A nanobody against a carrier domain-containing protein

A phenylalanine sat on one of the target's helices, with leucine and isoleucine on one side of it and acidic residues on the other. The target was a carrier domain-containing protein from unclassified Acidobacteriota, possibly a single domain of it, and the binder was a nanobody. Every structure here was computed, and every outcome reflects a prediction rather than a binding measurement.

Target sequence: MSSIEIEERVIAAIKKNGRLDSVPVGLDTTFDELKLESLAIICTVFDLEDTFNITIPDDAARNMRCVRDVVDGVAFLIASTPGLSVEGRN

Starting nanobody: DVQLVESGGGLVQPGGSLRLSCAASESISYIKRLAWYRQGPGEQRELVAVIARDGSPFYADSVKGRFTISRDNAKNMVYLLMSNLRPEDTAVYYCNRYGSEPWGQGTQVTVSS

The two are predicted to dock like this:
């Protein structure tokens, strides 16, 4: 999956969980700038885990501060995951 | 298929407390994330709290510090302890696996003086 496709899906998940339909969101936009509450951030992580069939470690999720952190983390996990280590859905 | 049945709702005065219960028909120990949602009159359903398999809780800002989600895997139960209730907490509360359908009947919480 291309980095552009990852970025698009990450931004869509952030906008969905933050209810930010009309707000511009780019890679260096911080969660503080978007006024995202912690639940919105964590649910974005949960949705991305399901979308990409990856597991995002809790410490990595807690350290994410901007859109780029999420995109980079997802891209790293996709590249590092052979497709056989994905946890099942709830 | 896990069936989840909510209970414990009722009428309570502002500042009061309630504990909601969610009983599962099968083991919940393998379920990654369980959640409480609520839907107020004329509103869309909104997420209130999520609890992960390891017991880590996450809350909407509107309830943080007042609500406590917990899970008891041995009893196949999820709980929502609500304290310092306010009129805006009035809603039907639903328990479900995070991100899943279908929805149960819910349990009504009404906070009114």
């Amino acid at each position: 999956m291309s980095s552009i496709e990852i970025e698009e899906r990450v931004i869509a998940a952030i906008k969905k969980n933050g209810r930010l339909d009309s707000v511009p969101v780019g890679l260096d936009t911080t969660f503080d700038e978007l006024k995202l509450e912690s639940l919105a951030i964590i649910c974005t992580v949960f949705d991305l885990e399901d979308t990409f069939n990856i597991t995002i470690p809790d410490d990595a999720a807690r350290n994410m501060r901007c859109v780029r952190d999420v995109v980079d983390g997802v891209a790293f996990l996709i590249a590092s995951t052979p497709g056989l280590s994905v946890e099942g859905r709830n | 298929d896990v069936q989840l049945v909510e209970s414990g709702g009722g009428l309570v005065q502002p500042g009061g407390s309630l504990r909601l219960s969610c009983a599962a028909s099968e083991s919940i120990s393998y379920i990654k994330r369980l959640a409480w949602y609520r839907q107020g009159p004329g509103e869309q359903r909104e997420l209130v709290a999520v609890i992960a398999r390891d017991g880590s809780p996450f809350y909407a800002d509107s309830v943080k510090g007042r609500f406590t989600i917990s899970r008891d895997n041995a009893k196949n139960m999820v709980y929502l302890l609500m304290s310092n209730l306010r009129p805006e907490d009035t809603a039907v509360y639903y328990c479900n696996r995070y991100g899943s359908e279908p929805w149960g009947q819910g349990t009504q919480v009404t906070v009114s003086s």

Numbering runs sequentially along each chain, without an antibody scheme. That phenylalanine was the target's F46. Each candidate was made from, and compared with, the best design so far, called the reference, and all mutations were in the binder.

The first candidate combined R97S and Y98F in CDR3. R97 had rested against the target's N90 and hydrogen-bonded to its backbone. Y98 had lain against the target's C43 and F46, with hydrogen bonds to D47 and the C43 backbone. Predicted affinity fell. S97 made no lasting contact, while F98 kept the packing without the hydrogen bonds, so either mutation could have been responsible.

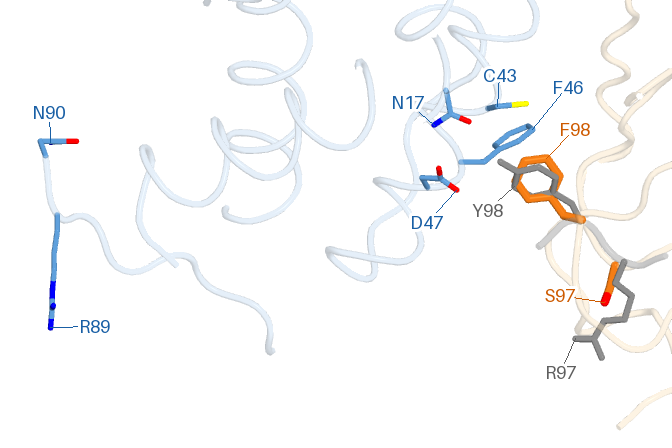
R97S and Y98F near the target's C43, F46, D47 and N90, with old side chains in gray, new ones in orange and target residues in blue. The close-ups each come from a single predicted structure, whose polar contacts are dashed; only those that persist from model to model count as bonds in the text.

Y98R, on its own, put a positive charge in place of the ring that met the target's C43, F46 and D47. The modelled interaction got weaker, and the binder could not be placed with confidence. Arginine might seem a natural partner for D47, but it probably could not reproduce the ring's fit.

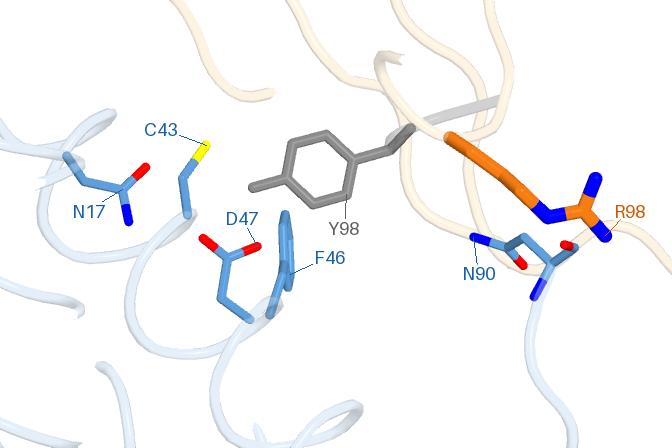
Y98R laid onto the reference pose, near the target's C43, F46 and D47.

Next came D54N in CDR2 with G99K in CDR3. D54 had sat near the target's like-charged D58, and G99 had made no stable contact. Predicted binding was stronger, and this became the reference. N54 hydrogen-bonded to the target's D58, and K99 formed a salt bridge with D47, though close to the target's positive K16. The binder's S56 and D61 gained hydrogen bonds to the target's D58 and S38, respectively, while Y98 lost its own. Removing an acid and adding a base plausibly suited this acidic surface, but their shares could not be separated.

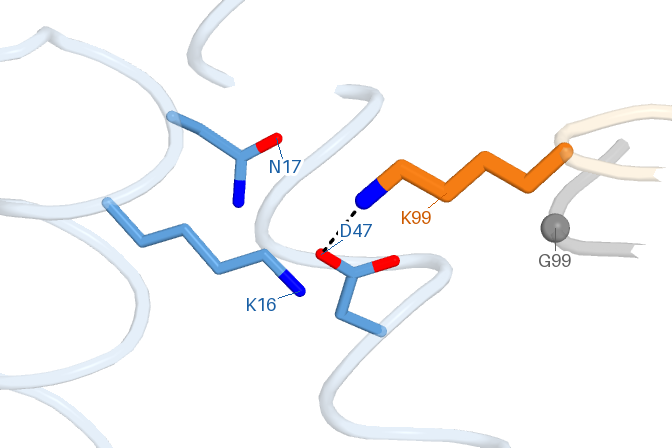
G99K beside the target's K16, N17 and D47.

I31L changed a CDR1 residue that, in the new reference, had no persistent contact with the target. Predicted affinity rose, and the mutation was carried forward. L31 lay against the target's R89, near the end of the chain. Leucine's different branching may have improved its reach, although this contact offered only a thin explanation.

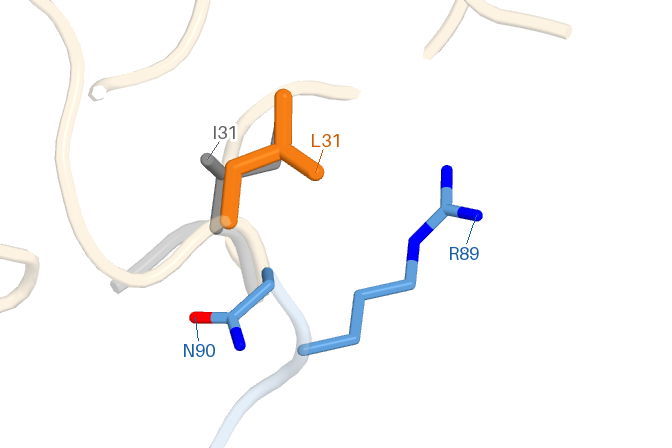
I31L near the target's R89 and N90.

F58I replaced a CDR2 ring that had touched the target's I42, F46 and R62. By the model, this candidate was less likely to bind. I58 settled against the target's S38, L39 and I42, leaving F46 and R62. Elsewhere, the binder's S56 and D61 lost their hydrogen bonds to D58 and S38, K32 switched its salt bridge from the target's D50 to E49, and Y98 regained its bond to D47. Reduced coverage of F46 was one plausible cost.

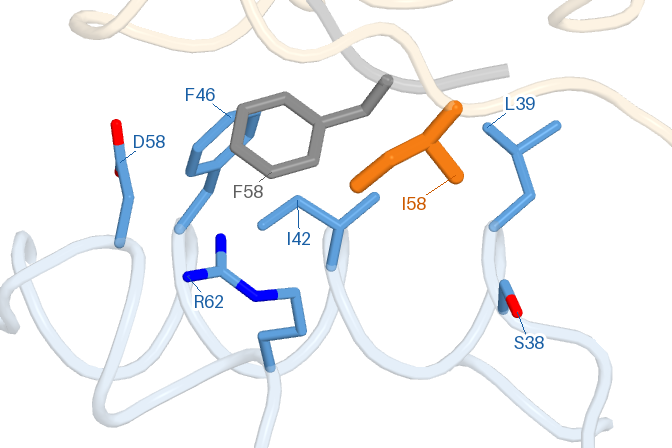
F58I among the target's S38, L39, I42, F46 and R62.

Another candidate paired E26M in CDR1 with R97Y. E26 had only grazed the target's R89, and R97 had hydrogen-bonded to the N90 backbone. Predicted binding was much weaker. M26 had no regular partner, and Y97 leaned on N90 without the hydrogen bond. The binder's F58 also left the target's F46, and K32 lost its salt bridge to D50. The damage may have come from a wider shift that could not be assigned to either mutation.

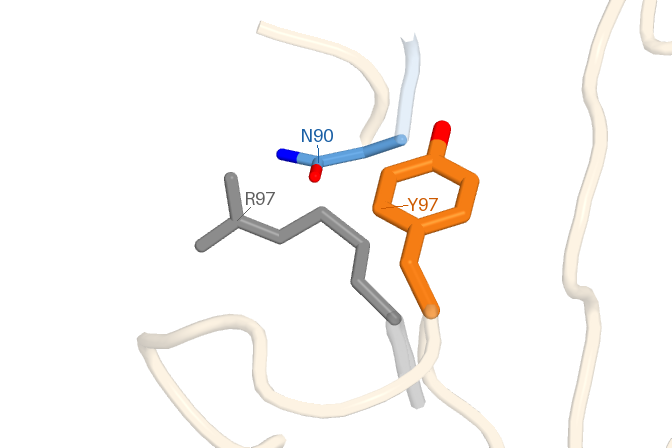
R97Y beside the target's N90.

A52L and F58T were then made together in CDR2. A52 had no settled contact, whereas F58 touched the target's I42, F46 and R62. The modelled interaction got stronger, and both mutations entered the reference. L52 packed against the target's F46 and D58, and T58 against S38, L39 and I42. The binder's S56 added a hydrogen bond to R62 and Y98 recovered its bond to D47, although K32 lost its salt bridge to D50. Threonine touched the same residues that isoleucine had, but this time leucine probably supplied the missing cover for F46.

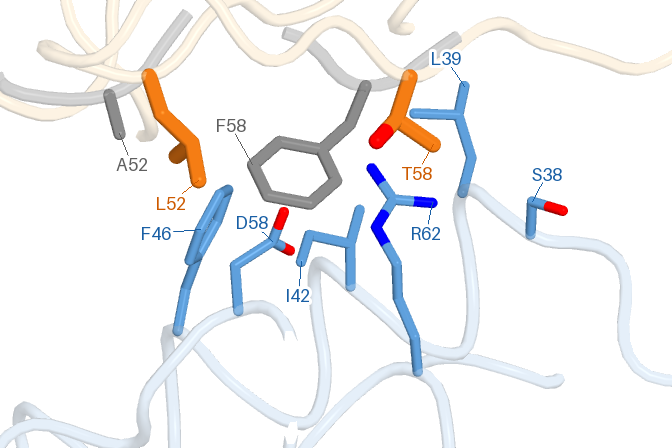
A52L and F58T with the target's S38, L39, I42, F46, D58 and R62.

The next pair was S56D and K99H. S56 had hydrogen-bonded to the target's D58 and R62, and K99 had formed the salt bridge with D47. Predicted affinity fell. D56 lost those bonds and brought a negative charge close to the target's D58, while H99 merely brushed K16 and D47. Histidine is shorter than lysine and mostly neutral, so both mutations probably worsened the charge match.

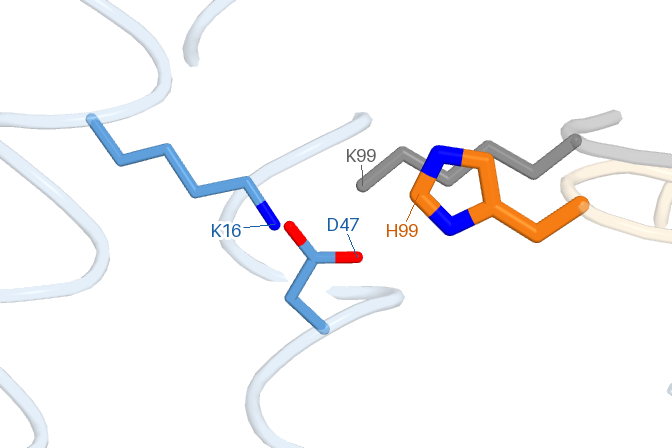
K99H near the target's K16 and D47.

P57T and T58Y altered neighbouring CDR2 positions. P57 had been in slight contact with the target's R62, and T58 had nestled against S38, L39 and I42. Together they were expected to hurt binding. T57 remained marginal. Y58 touched the target's I42 and R62 and hydrogen-bonded to D58 and R62, but it left S38 and L39, and the binder's S56 lost its bond to R62. The new bonds may not have repaid what was displaced, and removing proline may also have loosened the loop.

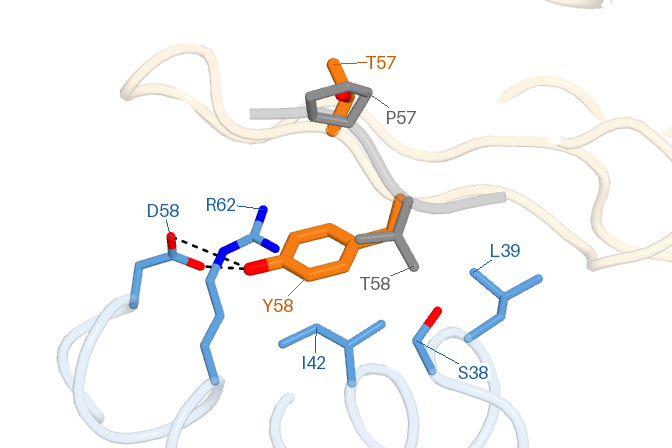
P57T and T58Y near the target's S38, L39, I42, D58 and R62.

R33S in CDR1 came with P57R. R33 had lain along the target's F46, hydrogen-bonded to its backbone and formed salt bridges with E49 and D50, while P57 only skimmed R62. Predicted affinity fell sharply, and no reliable pose emerged. Serine lacks both the reach and the charge of arginine, which was a likely cause, though R57 could also have been repelled by the target's R62.

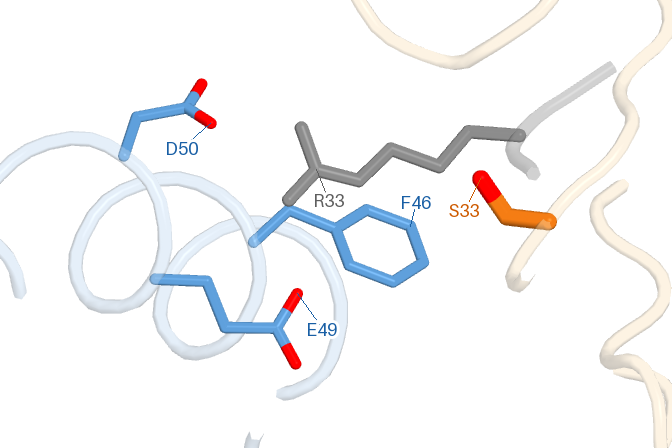
R33S near the target's F46, E49 and D50.

R33E reversed the charge facing the target's F46, E49 and D50. It was joined by Y59D, at a CDR2 position that hardly touched the target's L39. The modelled interaction got far weaker. E33 still rested on F46, but the salt bridges and backbone bond were gone, and it now faced the like-charged E49. D59 stayed peripheral. Charge reversal was the more evident explanation, although it was not tested alone.

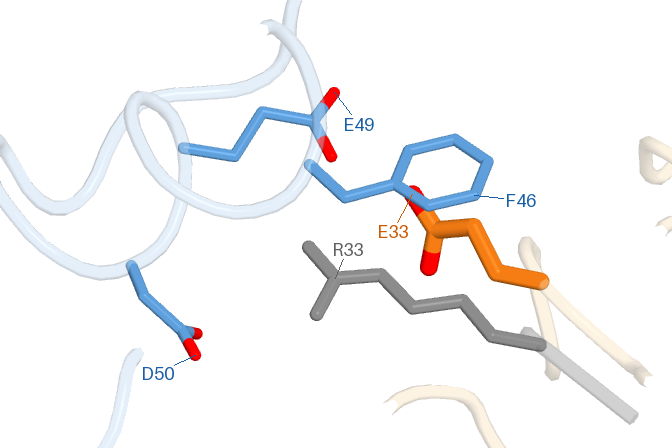
R33E beside the target's F46, E49 and D50.

Y98F was then made by itself, removing only the hydroxyl from a residue that packed against the target's C43 and F46 and hydrogen-bonded to D47. Predicted binding was much weaker. F98 kept the packing and lost the bond. That pointed to the hydroxyl as important in this reference, even though an earlier design had advanced without the bond.

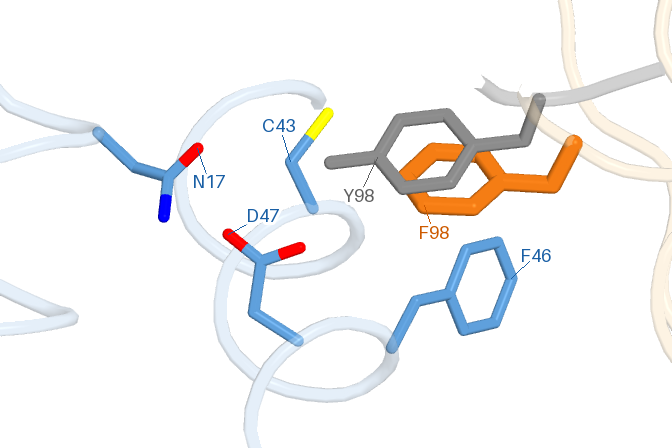
Y98F with the target's N17, C43, F46 and D47.

Y59S and Y98L replaced both the tyrosine at the edge of the target's L39 and the one that met C43, F46 and D47. By the model, the candidate was far less likely to bind. S59 remained on the fringe, and L98 kept only F46. The binder's V50 also moved from the target's F46 to L39. As with phenylalanine, a hydrophobic side chain alone seemed insufficient at position 98, though Y59S may have contributed.

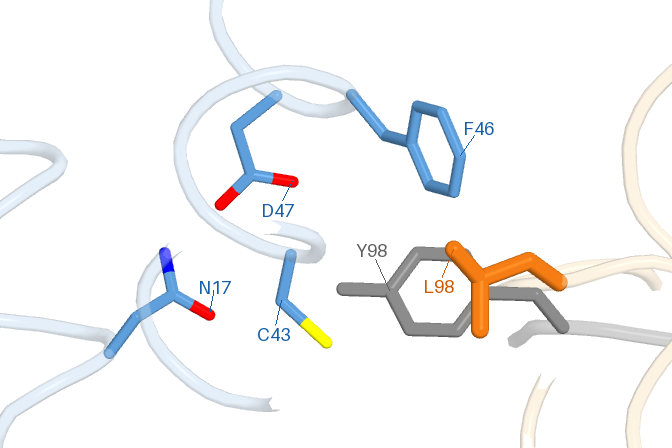
Y98L near the target's C43, F46 and D47.

L52A restored the original alanine where leucine had touched the target's F46 and D58, leaving the binder's T58 in place. Predicted affinity fell steeply. A52 reached only the target's D58, and the binder's S56 lost its bond to R62. This isolated the value of leucine alongside T58, and supported the idea that its packing against F46 mattered.

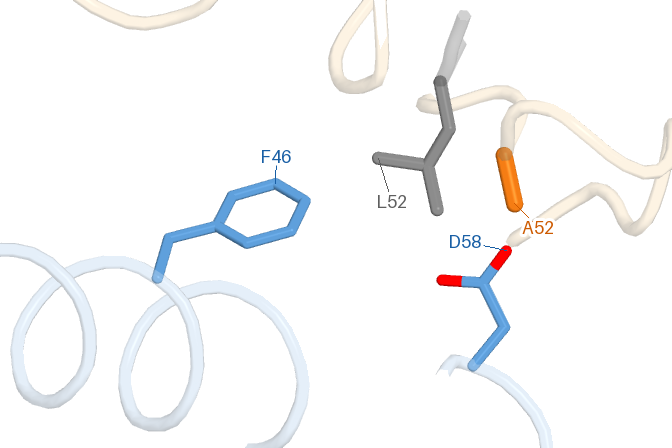
L52A beside the target's F46 and D58.

K32Q and R33T removed adjacent positive charges from CDR1. K32 had just brushed the target's T55, while R33 engaged F46, E49 and D50. The pair was expected to hurt binding severely. The model found no dependable placement for the binder. Losing R33 was the likelier cause, in keeping with the other replacements there.

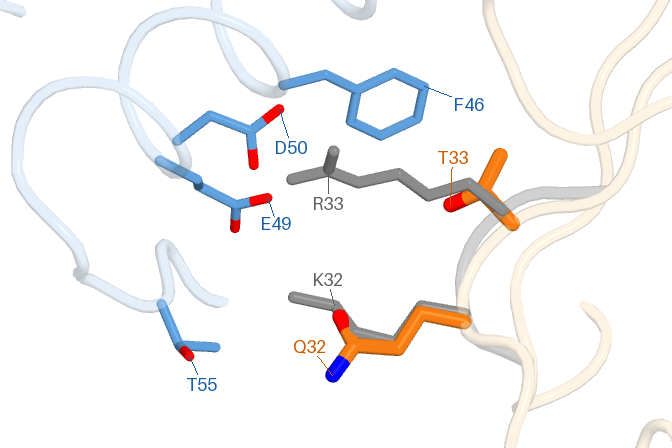
K32Q and R33T laid onto the reference pose, near the target's F46, E49, D50 and T55.

V50K and Y59K put lysines into CDR2, where V50 had pressed against the target's F46 and Y59 had grazed L39. The modelled interaction got much weaker, and the pose was uncertain. Burying a charge against a hydrophobic patch is usually costly, so extra positive charge probably suited this target only where an acid could meet it.

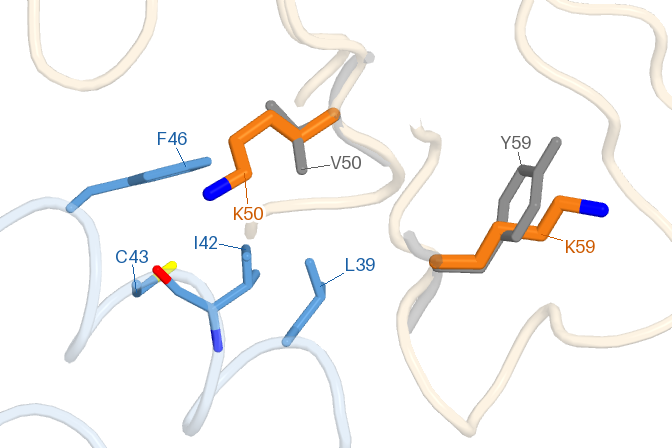
V50K and Y59K laid onto the reference pose, near the target's L39, I42, C43 and F46.

V50I and Y98V changed residues that both touched the target's F46, with Y98 also meeting C43 and D47. Predicted binding was far weaker. I50 kept F46 and added L39, but V98 retained only F46. The binder's R33 lost its bond to the F46 backbone, and S56 lost its bond to R62. The missing tyrosine probably outweighed any added packing, which left the merit of I50 unresolved.

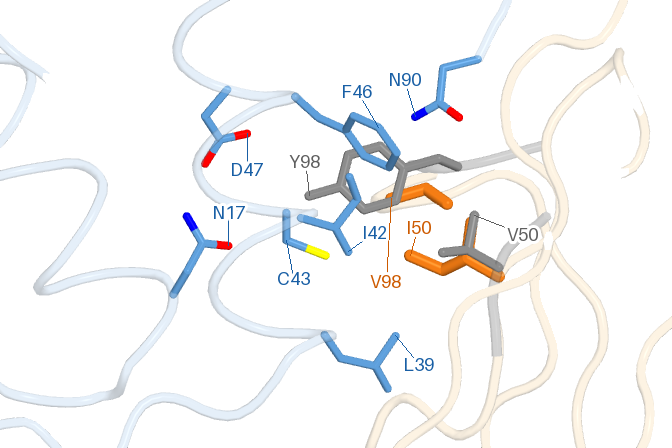
V50I and Y98V among the target's L39, I42, C43, F46 and D47.

The best design overall was therefore the reference completed by A52L and F58T, which also carried I31L, D54N and G99K. Its predicted binding was much stronger than that of the starting nanobody, and its interface was modelled with confidence.

Final nanobody: DVQLVESGGGLVQPGGSLRLSCAASESISYLKRLAWYRQGPGEQRELVAVILRNGSPTYADSVKGRFTISRDNAKNMVYLLMSNLRPEDTAVYYCNRYKSEPWGQGTQVTVSS

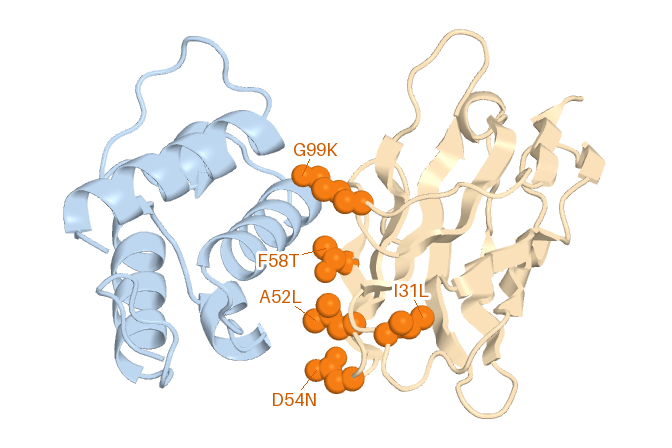
The whole final complex, with the target in pale blue, the binder in pale orange and the side chains that differ from the start as orange spheres.

What the predictions favored was a binder that surrounded the target's F46 and answered the charges beside it. That meant hydrophobic V50 and L52 against the ring, R33 reaching across it to the target's E49 and D50, and Y98 combining aromatic packing with a hydroxyl for D47. With L52 present, compact T58 suited the target's S38, L39 and I42, while framework L47 also covered L39. Around this core, the predictions favored K99 toward the target's D47, neutral polar residues at binder positions 54 and 56 near the target's D58, and leucine at 31. They argued against acids facing the target's acids, a charge at binder position 50, trimming L52, and replacing R33 or Y98. The evidence was most direct for L31, L52 and Y98, where single mutations isolated the effect.